The binder covers a mostly helical surface of a sigma-54 factor interaction domain-containing protein from Escherichia coli. Along one target helix, leucine, isoleucine and phenylalanine side chains form a hydrophobic strip, bordered by charged residues and nearby loops. The binder, an 85-residue minibinder, lays its first and third helices against this surface.

Target sequence: MVSLNIPPLRQRREDIPELFYWFASQAAQKYNRPLPDISPMLLAWLQSQSWPGNVRELKHNAERFVLGLLTHHQPVPMTQQEESGLTACIDAFEKKLIEDMLRQTEGQVSLTARLLQLPRKTLYDKLNKHQIQPQVYRPESSS

Starting binder: SNSSSSRGLARAYDNLRFFINIKRRYVDRYGLSRAREVFRELERAADRFRREAGSLNAYATAYSVVRAFYRFIRVLREELRARRS

A model of the two together, with the target as the first chain:
């Protein structure tokens, strides 16, 4: 019927904020209500849950959010889970940028740093952080 | 080659853009003036990236978004902590 073979949300936590926003937007239209702000605390809470009801449970929480039935709207200090979720998103984007540029420069780290407008030392630190090996992007004959 | 790399970058950016939009509303709603100032820098970097999408320059402007986002997260955390007390 409606059942999709979707991996558990606990295995794709980086997708939860976008899915929640999408469901909340649909619910706002359905109930003719404005879409409330989604706080960092709410995002951290959403990403920390096990979601045994998977996507259906997330949709239900988004509907409750639009109807004013969730209580996580106050400004609070960022939790470890919230920080982890936010930094994971930006870390993935950073890794993708560096990998794409290495692919285009065929593994030339100095050229990559110049084109990204980064100090070379900073780029090496990022390569270590993301466990990227530039030689993977080099042509075989370029030893 | 270029178009497939561009698609992957655009998809990765869409997740980040979603967080940027959420944070804009949060900063404004709670009057977080220090975070708002740094957030404007993030928005300007994001606008430059969007204007230069599809060029090699897009990667440098995208990286400036990364730097601005990390700075924004740090300032936001500090301001929220200061307001809790």
């Amino acid at each position: 019927m409606v059942s999709l073979n979707i991996p558990p949300l606990r295995q794709r936590r980086e997708d939860i904020p976008e899915l929640f926003y999408w469901f909340a937007s649909q619910a706002a239209q359905k109930y003719n209500r404005p879409l409330p702000d989604i706080s960092p605390m709410l995002l951290a809470w959403l990403q920390s849950q096990s979601w045994p009801g998977n996507v259906r449970e997330l949709k239900h929480n988004a509907e409750r959010f639009v109807l004013g039935l969730l209580t996580h709207h106050q400004p609070v200090p960022m939790t470890q889970q919230e920080e982890s979720g936010l930094t994971a998103c930006i870390d993935a984007f950073e890794k993708k940028l560096i990998e794409d540029m290495l692919r285009q420069t065929e593994g030339q780290v100095s050229l990559t740093a110049r084109l990204l407008q980064l100090p070379r030392k900073t780029l090496y630190d990022k390569l270590n952080k993301h466990q990227i090996q530039p030689q993977v992007y080099r042509p075989e004959s370029s030893s | 080659s270029n178009s497939s790399s561009s698609r992957g970058l655009a998809r990765a950016y869409d997740n980040l853009r979603f967080f940027i939009n959420i944070k804009r509303r949060y900063v404004d709603r709670y009057g977080l003036s220090r975070a708002r100032e740094v957030f404007r820098e993030l928005e300007r970097a994001a606008d430059r990236f969007r204007r230069e999408a599809g060029s090699l320059n897009a990667y440098a402007t995208a990286y400036s978004v990364v730097r601005a986002f990390y700075r924004f997260i740090r300032v936001l955390r500090e301001e929220l902590r200061a307001r809790r007390s």

All structures here, and every call on whether binding rises or falls, are computed predictions that no measurement has checked. Each step makes substitutions in the baseline, the best binder so far, and is compared with it.

What does Tyr59Ile do at the start of the binder's third helix? The model rates the variant much less likely to bind. Tyrosine packs against target Leu97, Asp100 and Met101 and hydrogen-bonds to Asp100 and Gln104. Isoleucine keeps only Leu97 and Met101, so the lost reach and hydroxyl probably outweigh a new hydrogen bond from binder Ser5 to target Arg103.

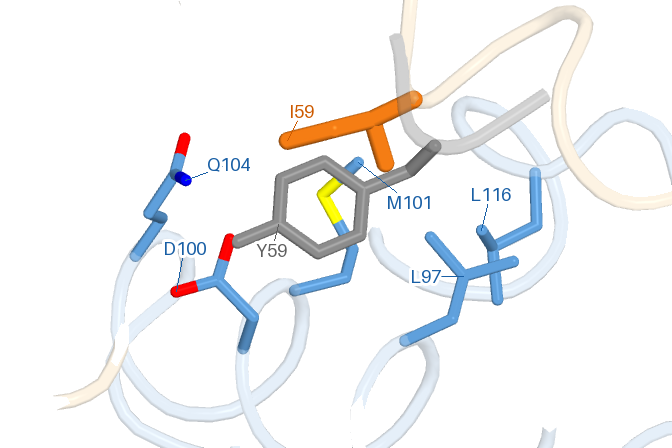
Tyr59Ile beside target Leu97, Asp100, Met101 and Gln104, with the old side chain gray, the new one orange and target residues blue. Each close-up shows one of several predicted models, with close polar atoms joined by dashes; the description keeps to bonds found in a majority of the models.

How does Ala60Ile fare, one position along? Binding is less likely, by the model. Alanine rests against target Gln117, whereas isoleucine only grazes that loop residue and Leu115. The branched side chain apparently adds bulk without finding a place to settle.

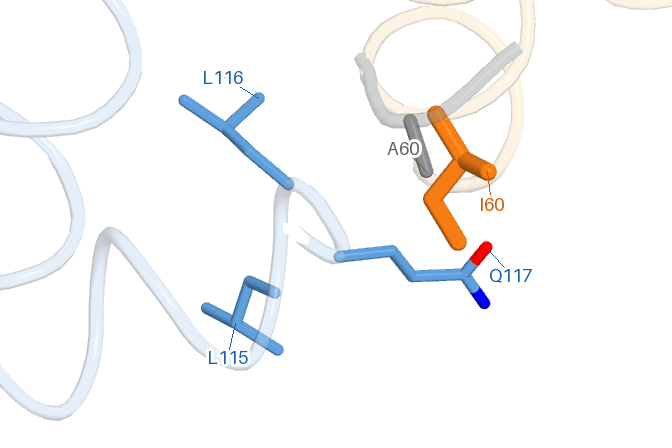
Ala60Ile near target Leu115, Leu116 and Gln117.

What follows from Val66Leu, midway along the third helix? The predicted chance of binding falls sharply. Valine touches target Ile90, Phe93 and Glu94, but leucine misses Ile90. Binder Leu16 also loses Ile90, and binder Lys23 loses target Leu86, suggesting that the longer side chain disturbs a close fit.

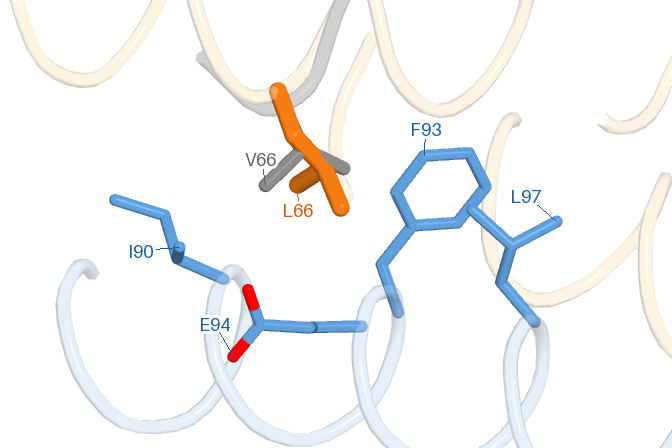
Val66Leu among target Ile90, Phe93, Glu94 and Leu97.

And Phe19Ala, in the first helix? This variant is more likely to bind, by the model, and becomes the baseline. Phenylalanine lies against target Leu86 and Cys89, while alanine meets target Leu69 as the binder shifts. Removing the ring may let the helix sit better, even though binder Tyr59 gives up its hydrogen bond to target Asp100.

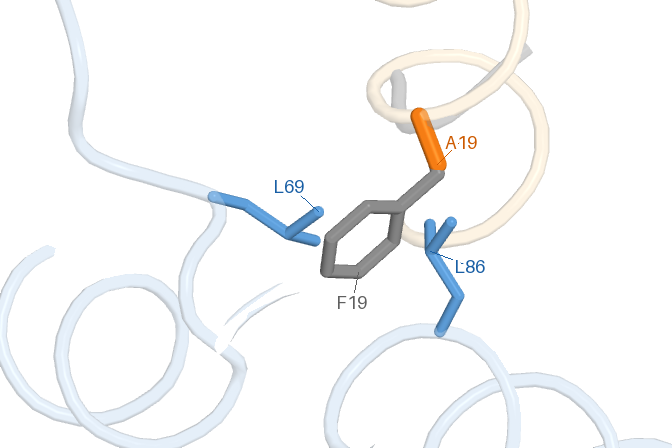
Phe19Ala with target Leu69 and Leu86.

What comes of Ile22Val + Ile73Thr + Leu80Phe? The model judges binding less likely. The shorter Val22 loses target Leu69, and the more polar Thr73 loses target Leu86, while position 80 touches target Met78 with either side chain. Weaker hydrophobic packing is a plausible cause, but no single substitution can be blamed.

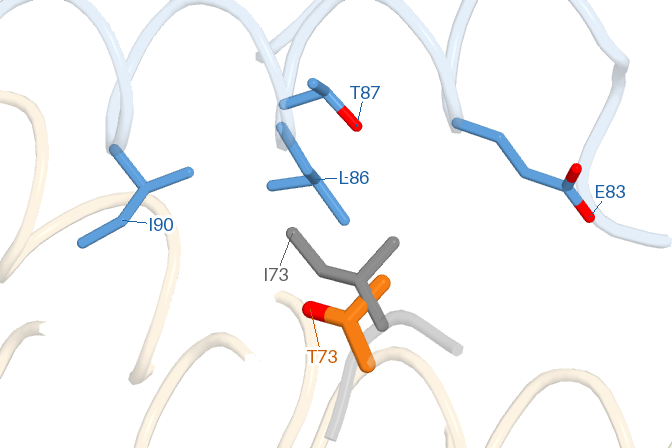
Ile73Thr near target Glu83, Leu86, Thr87 and Ile90.

Does Glu37Arg, in the second helix, make a difference? The predicted likelihood of binding is about the same, and the baseline stays. Neither side chain holds a lasting contact with the target, which presumably explains why reversing the charge matters so little.

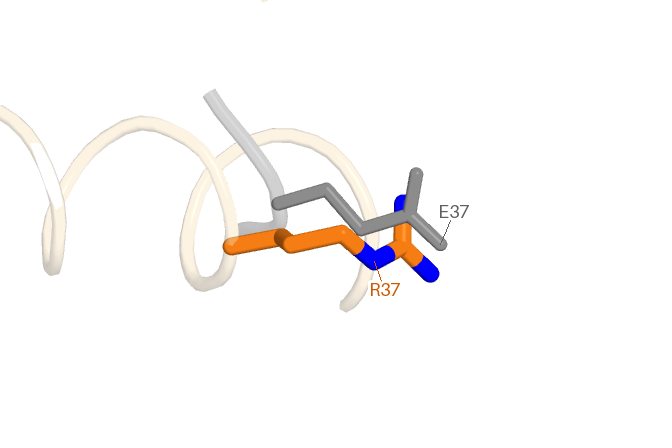
Glu37Arg, with no target residue close enough to be drawn.

How does the binder respond to Ala12Arg + Phe69Tyr + Tyr70Phe? It becomes far less likely to bind, according to the model. Arg12 keeps alanine's contacts with target Phe93 and Lys96, and Tyr69 adds target Leu86 to Ile90. Phe70 still touches Ile90 but lacks the hydroxyl that bonded to target Asp91 and Lys129. That loss may matter, although the binder also shifts and the three effects cannot be separated.

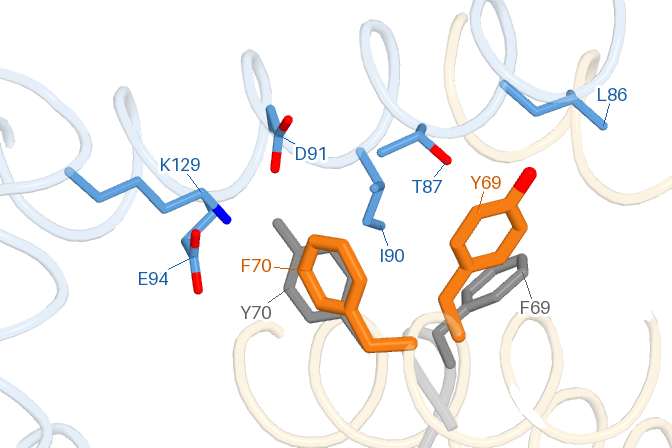
Tyr70Phe and Phe69Tyr near target Leu86, Ile90, Asp91 and Lys129.

What happens with Ala60Leu? The model makes binding much less likely. Like isoleucine, leucine trades alanine's packing on target Gln117 for glancing contact with Leu115 and Gln117. Binder Ala62 also loses target Phe93, and new hydrogen bonds elsewhere do not compensate. Again, this site seems poorly suited to bulk.

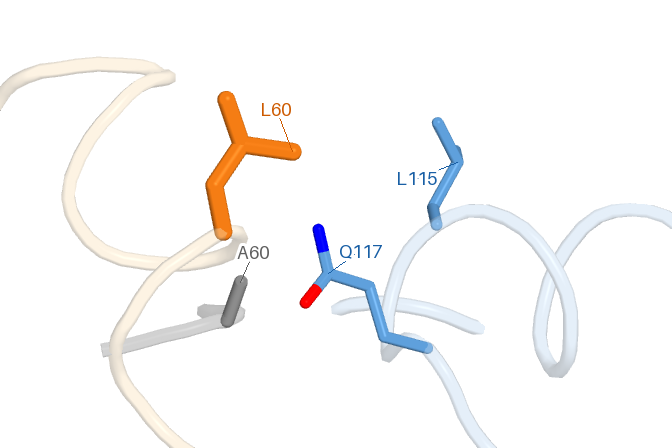
Ala60Leu beside target Leu115 and Gln117.

Where does Phe18Tyr + Tyr26Phe + Phe69Leu lead? The modelled chance of binding is essentially unchanged, so none is kept. Tyr18 loses phenylalanine's contacts with target Arg64 and Leu69. Phe26 still touches target Met78 but loses Pro77 and the hydrogen bond to the Met78 backbone. Binder Leu69 keeps target Ile90. The binder shifts and its Tyr59 regains the bond to target Asp100, which may offset the losses.

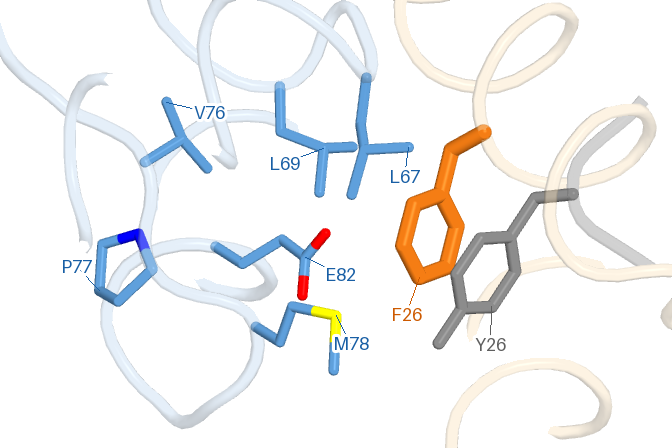
Tyr26Phe near target Val76, Pro77, Met78 and Glu82.

What is the effect of Ser5Gln, near the binder's amino terminus? By the model, binding is about as likely as before, and serine stays. Serine only brushes target Asp100 and Gln104, whereas the longer glutamine hydrogen-bonds to Gln104. Binder Tyr59 bonds to Asp100 but stops packing on Gln104, so this looks like an even exchange at a polar edge.

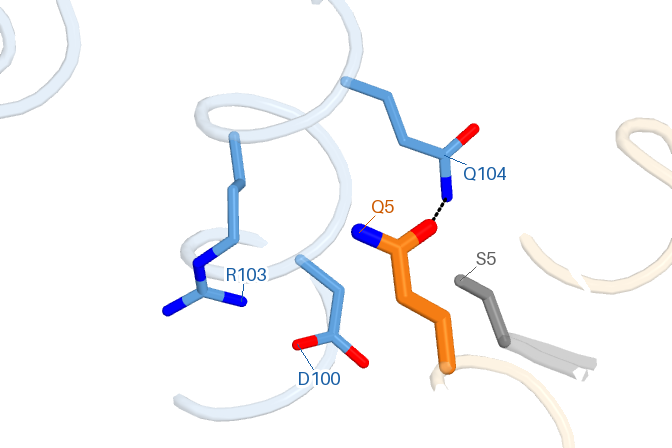
Ser5Gln with target Asp100, Arg103 and Gln104.

What about Leu9Ala + Arg29Tyr + Tyr70Gly? Binding becomes far less likely in the prediction. Ala9 gives up leucine's packing on target Phe93 and Leu97, and Gly70 gives up target Ile90 and both of tyrosine's hydrogen bonds. Position 29 loses only a faint touch on target Pro75. The binder shifts, plausibly because two anchors vanish together, and glycine may also destabilize its helix.

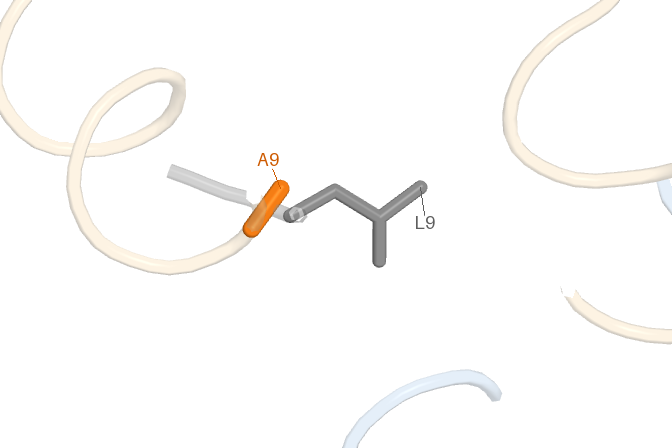
Leu9Ala, with no target residue near enough to appear.

How does Val66Trp + Tyr70Arg + Ile73Arg turn out? The model scores this binder as much less likely to bind. Trp66 touches the same target residues as valine but needs more room. Arg70 loses the bonds to target Asp91 and Lys129 and hardly meets Ile90. Arg73 keeps target Leu86, adds Ile90 and hydrogen-bonds to Thr87, yet the binder shifts. Crowding and lost tyrosine bonds could both contribute.

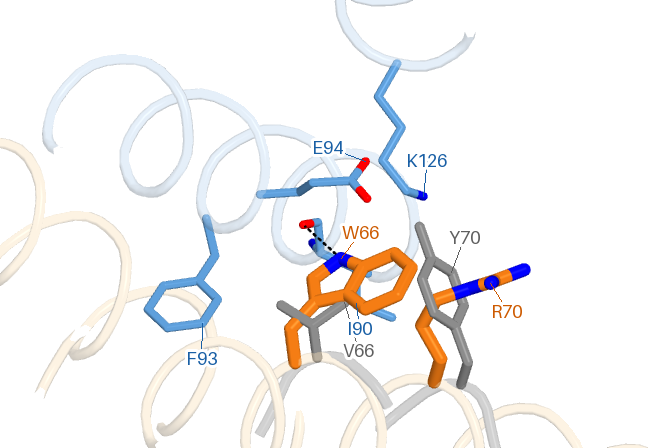
Val66Trp and Tyr70Arg near target Ile90, Phe93, Glu94 and Lys126.

What does the model make of Tyr59Leu? It finds binding less likely. Leucine packs on target Leu97, Asp100 and Met101 but loses both packing and hydrogen bonding with Gln104, while binder Ala60 and Ala62 lose target Gln117 and Phe93, respectively. Together with the isoleucine result, this suggests that hydrophobicity alone cannot replace tyrosine's long ring and polar tip.

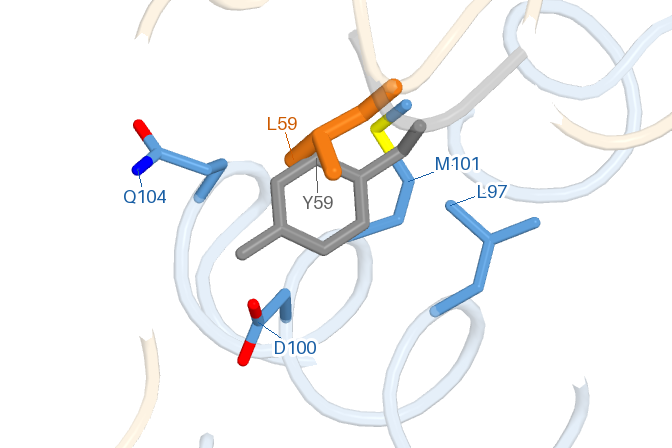
Tyr59Leu among target Leu97, Asp100, Met101 and Gln104.

What results from Asn2Gln + Leu56Pro + Phe69Ala? The predicted likelihood of binding rises, and all three enter the baseline. Binder positions 2 and 56 lie in loops, without steady target contact before or after. Ala69 still touches target Ile90, while binder Ala19 gains target Leu86 and Ser5 bonds to target Asp100. Dropping the ring may allow closer seating, and proline may stiffen its loop, but neither is tested alone.

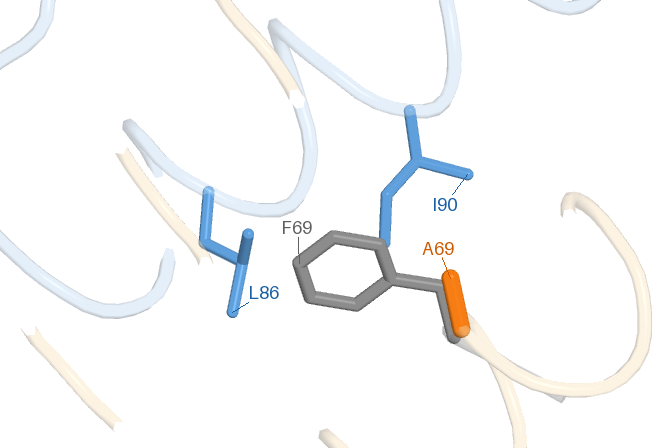
Phe69Ala beside target Leu86 and Ile90.

And how does Tyr30Glu + Ala62Ile + Ile73Phe compare? This combination is far less likely to bind, by the model. Glu30 loses a light touch on target Val76 and Pro77. Ile62 puts more bulk against target Phe93 and Leu97, and Phe73 keeps target Glu83 and Leu86 but loses Thr87. Binder Ala19 loses Leu86, while binder Tyr63 gains a bond to target Lys126. Crowding is possible, though these modest changes do not explain so large a drop.

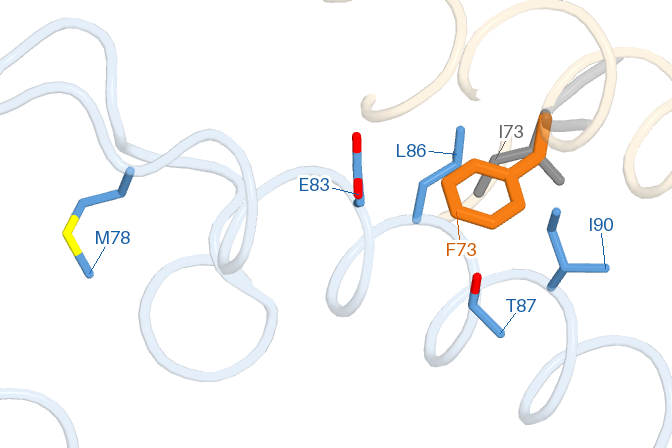
Ile73Phe near target Glu83, Leu86, Thr87 and Ile90.

What does Ala60Gly bring? The model puts the chance of binding lower. Without alanine's methyl group, the position only skims target Leu115 and Gln117. Elsewhere, binder Asn15 loses a hydrogen bond to target Glu63 and Tyr26 gains one to target Glu82. Since larger and smaller residues both do worse, alanine seems to offer a fitting size along with good helix support.

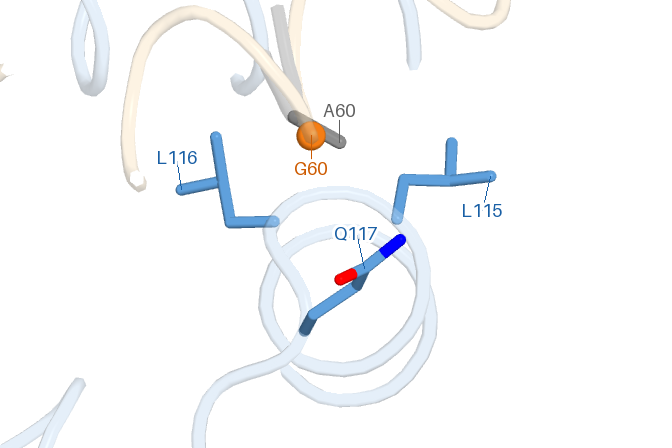
Ala60Gly near target Leu115, Leu116 and Gln117.

The best design overall carries Asn2Gln + Phe19Ala + Leu56Pro + Phe69Ala. By the model, it is much more likely to bind than the starting binder, and its interface is predicted with confidence.

Final binder: SQSSSSRGLARAYDNLRFAINIKRRYVDRYGLSRAREVFRELERAADRFRREAGSPNAYATAYSVVRAAYRFIRVLREELRARRS

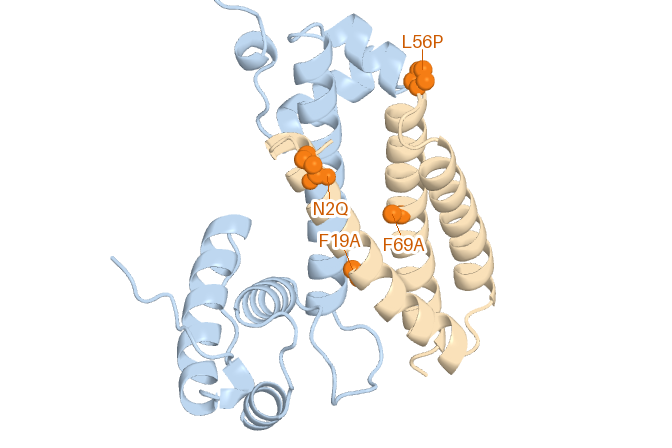
The whole final complex, with the target pale blue, the binder pale orange and side chains that differ from the start as orange spheres.

For this target, the predictions favor close hydrophobic packing along its Leu86, Ile90, Phe93 and Leu97, supplied by binder Leu9, Leu16, Ala62, Val66 and Ile73. They favor tyrosines where that strip meets polar residues: binder Tyr59 reaches target Asp100 and Gln104, and Tyr70 reaches target Asp91, Glu94 and Lys129, although position 70 is only tested in combinations. Binder Tyr63 also bonds to target Glu94, and binder Arg11 and Arg77 form salt bridges with target Glu63 and Glu83, but no step probes these three.

The predictions also favor small side chains where the helices appear to sit close: alanine at binder positions 19 and 60, and possibly at 69. They argue against enlarging Val66, replacing Ala60 with bulky aliphatic residues or glycine, and stripping the interface tyrosines of their reach and hydroxyl groups.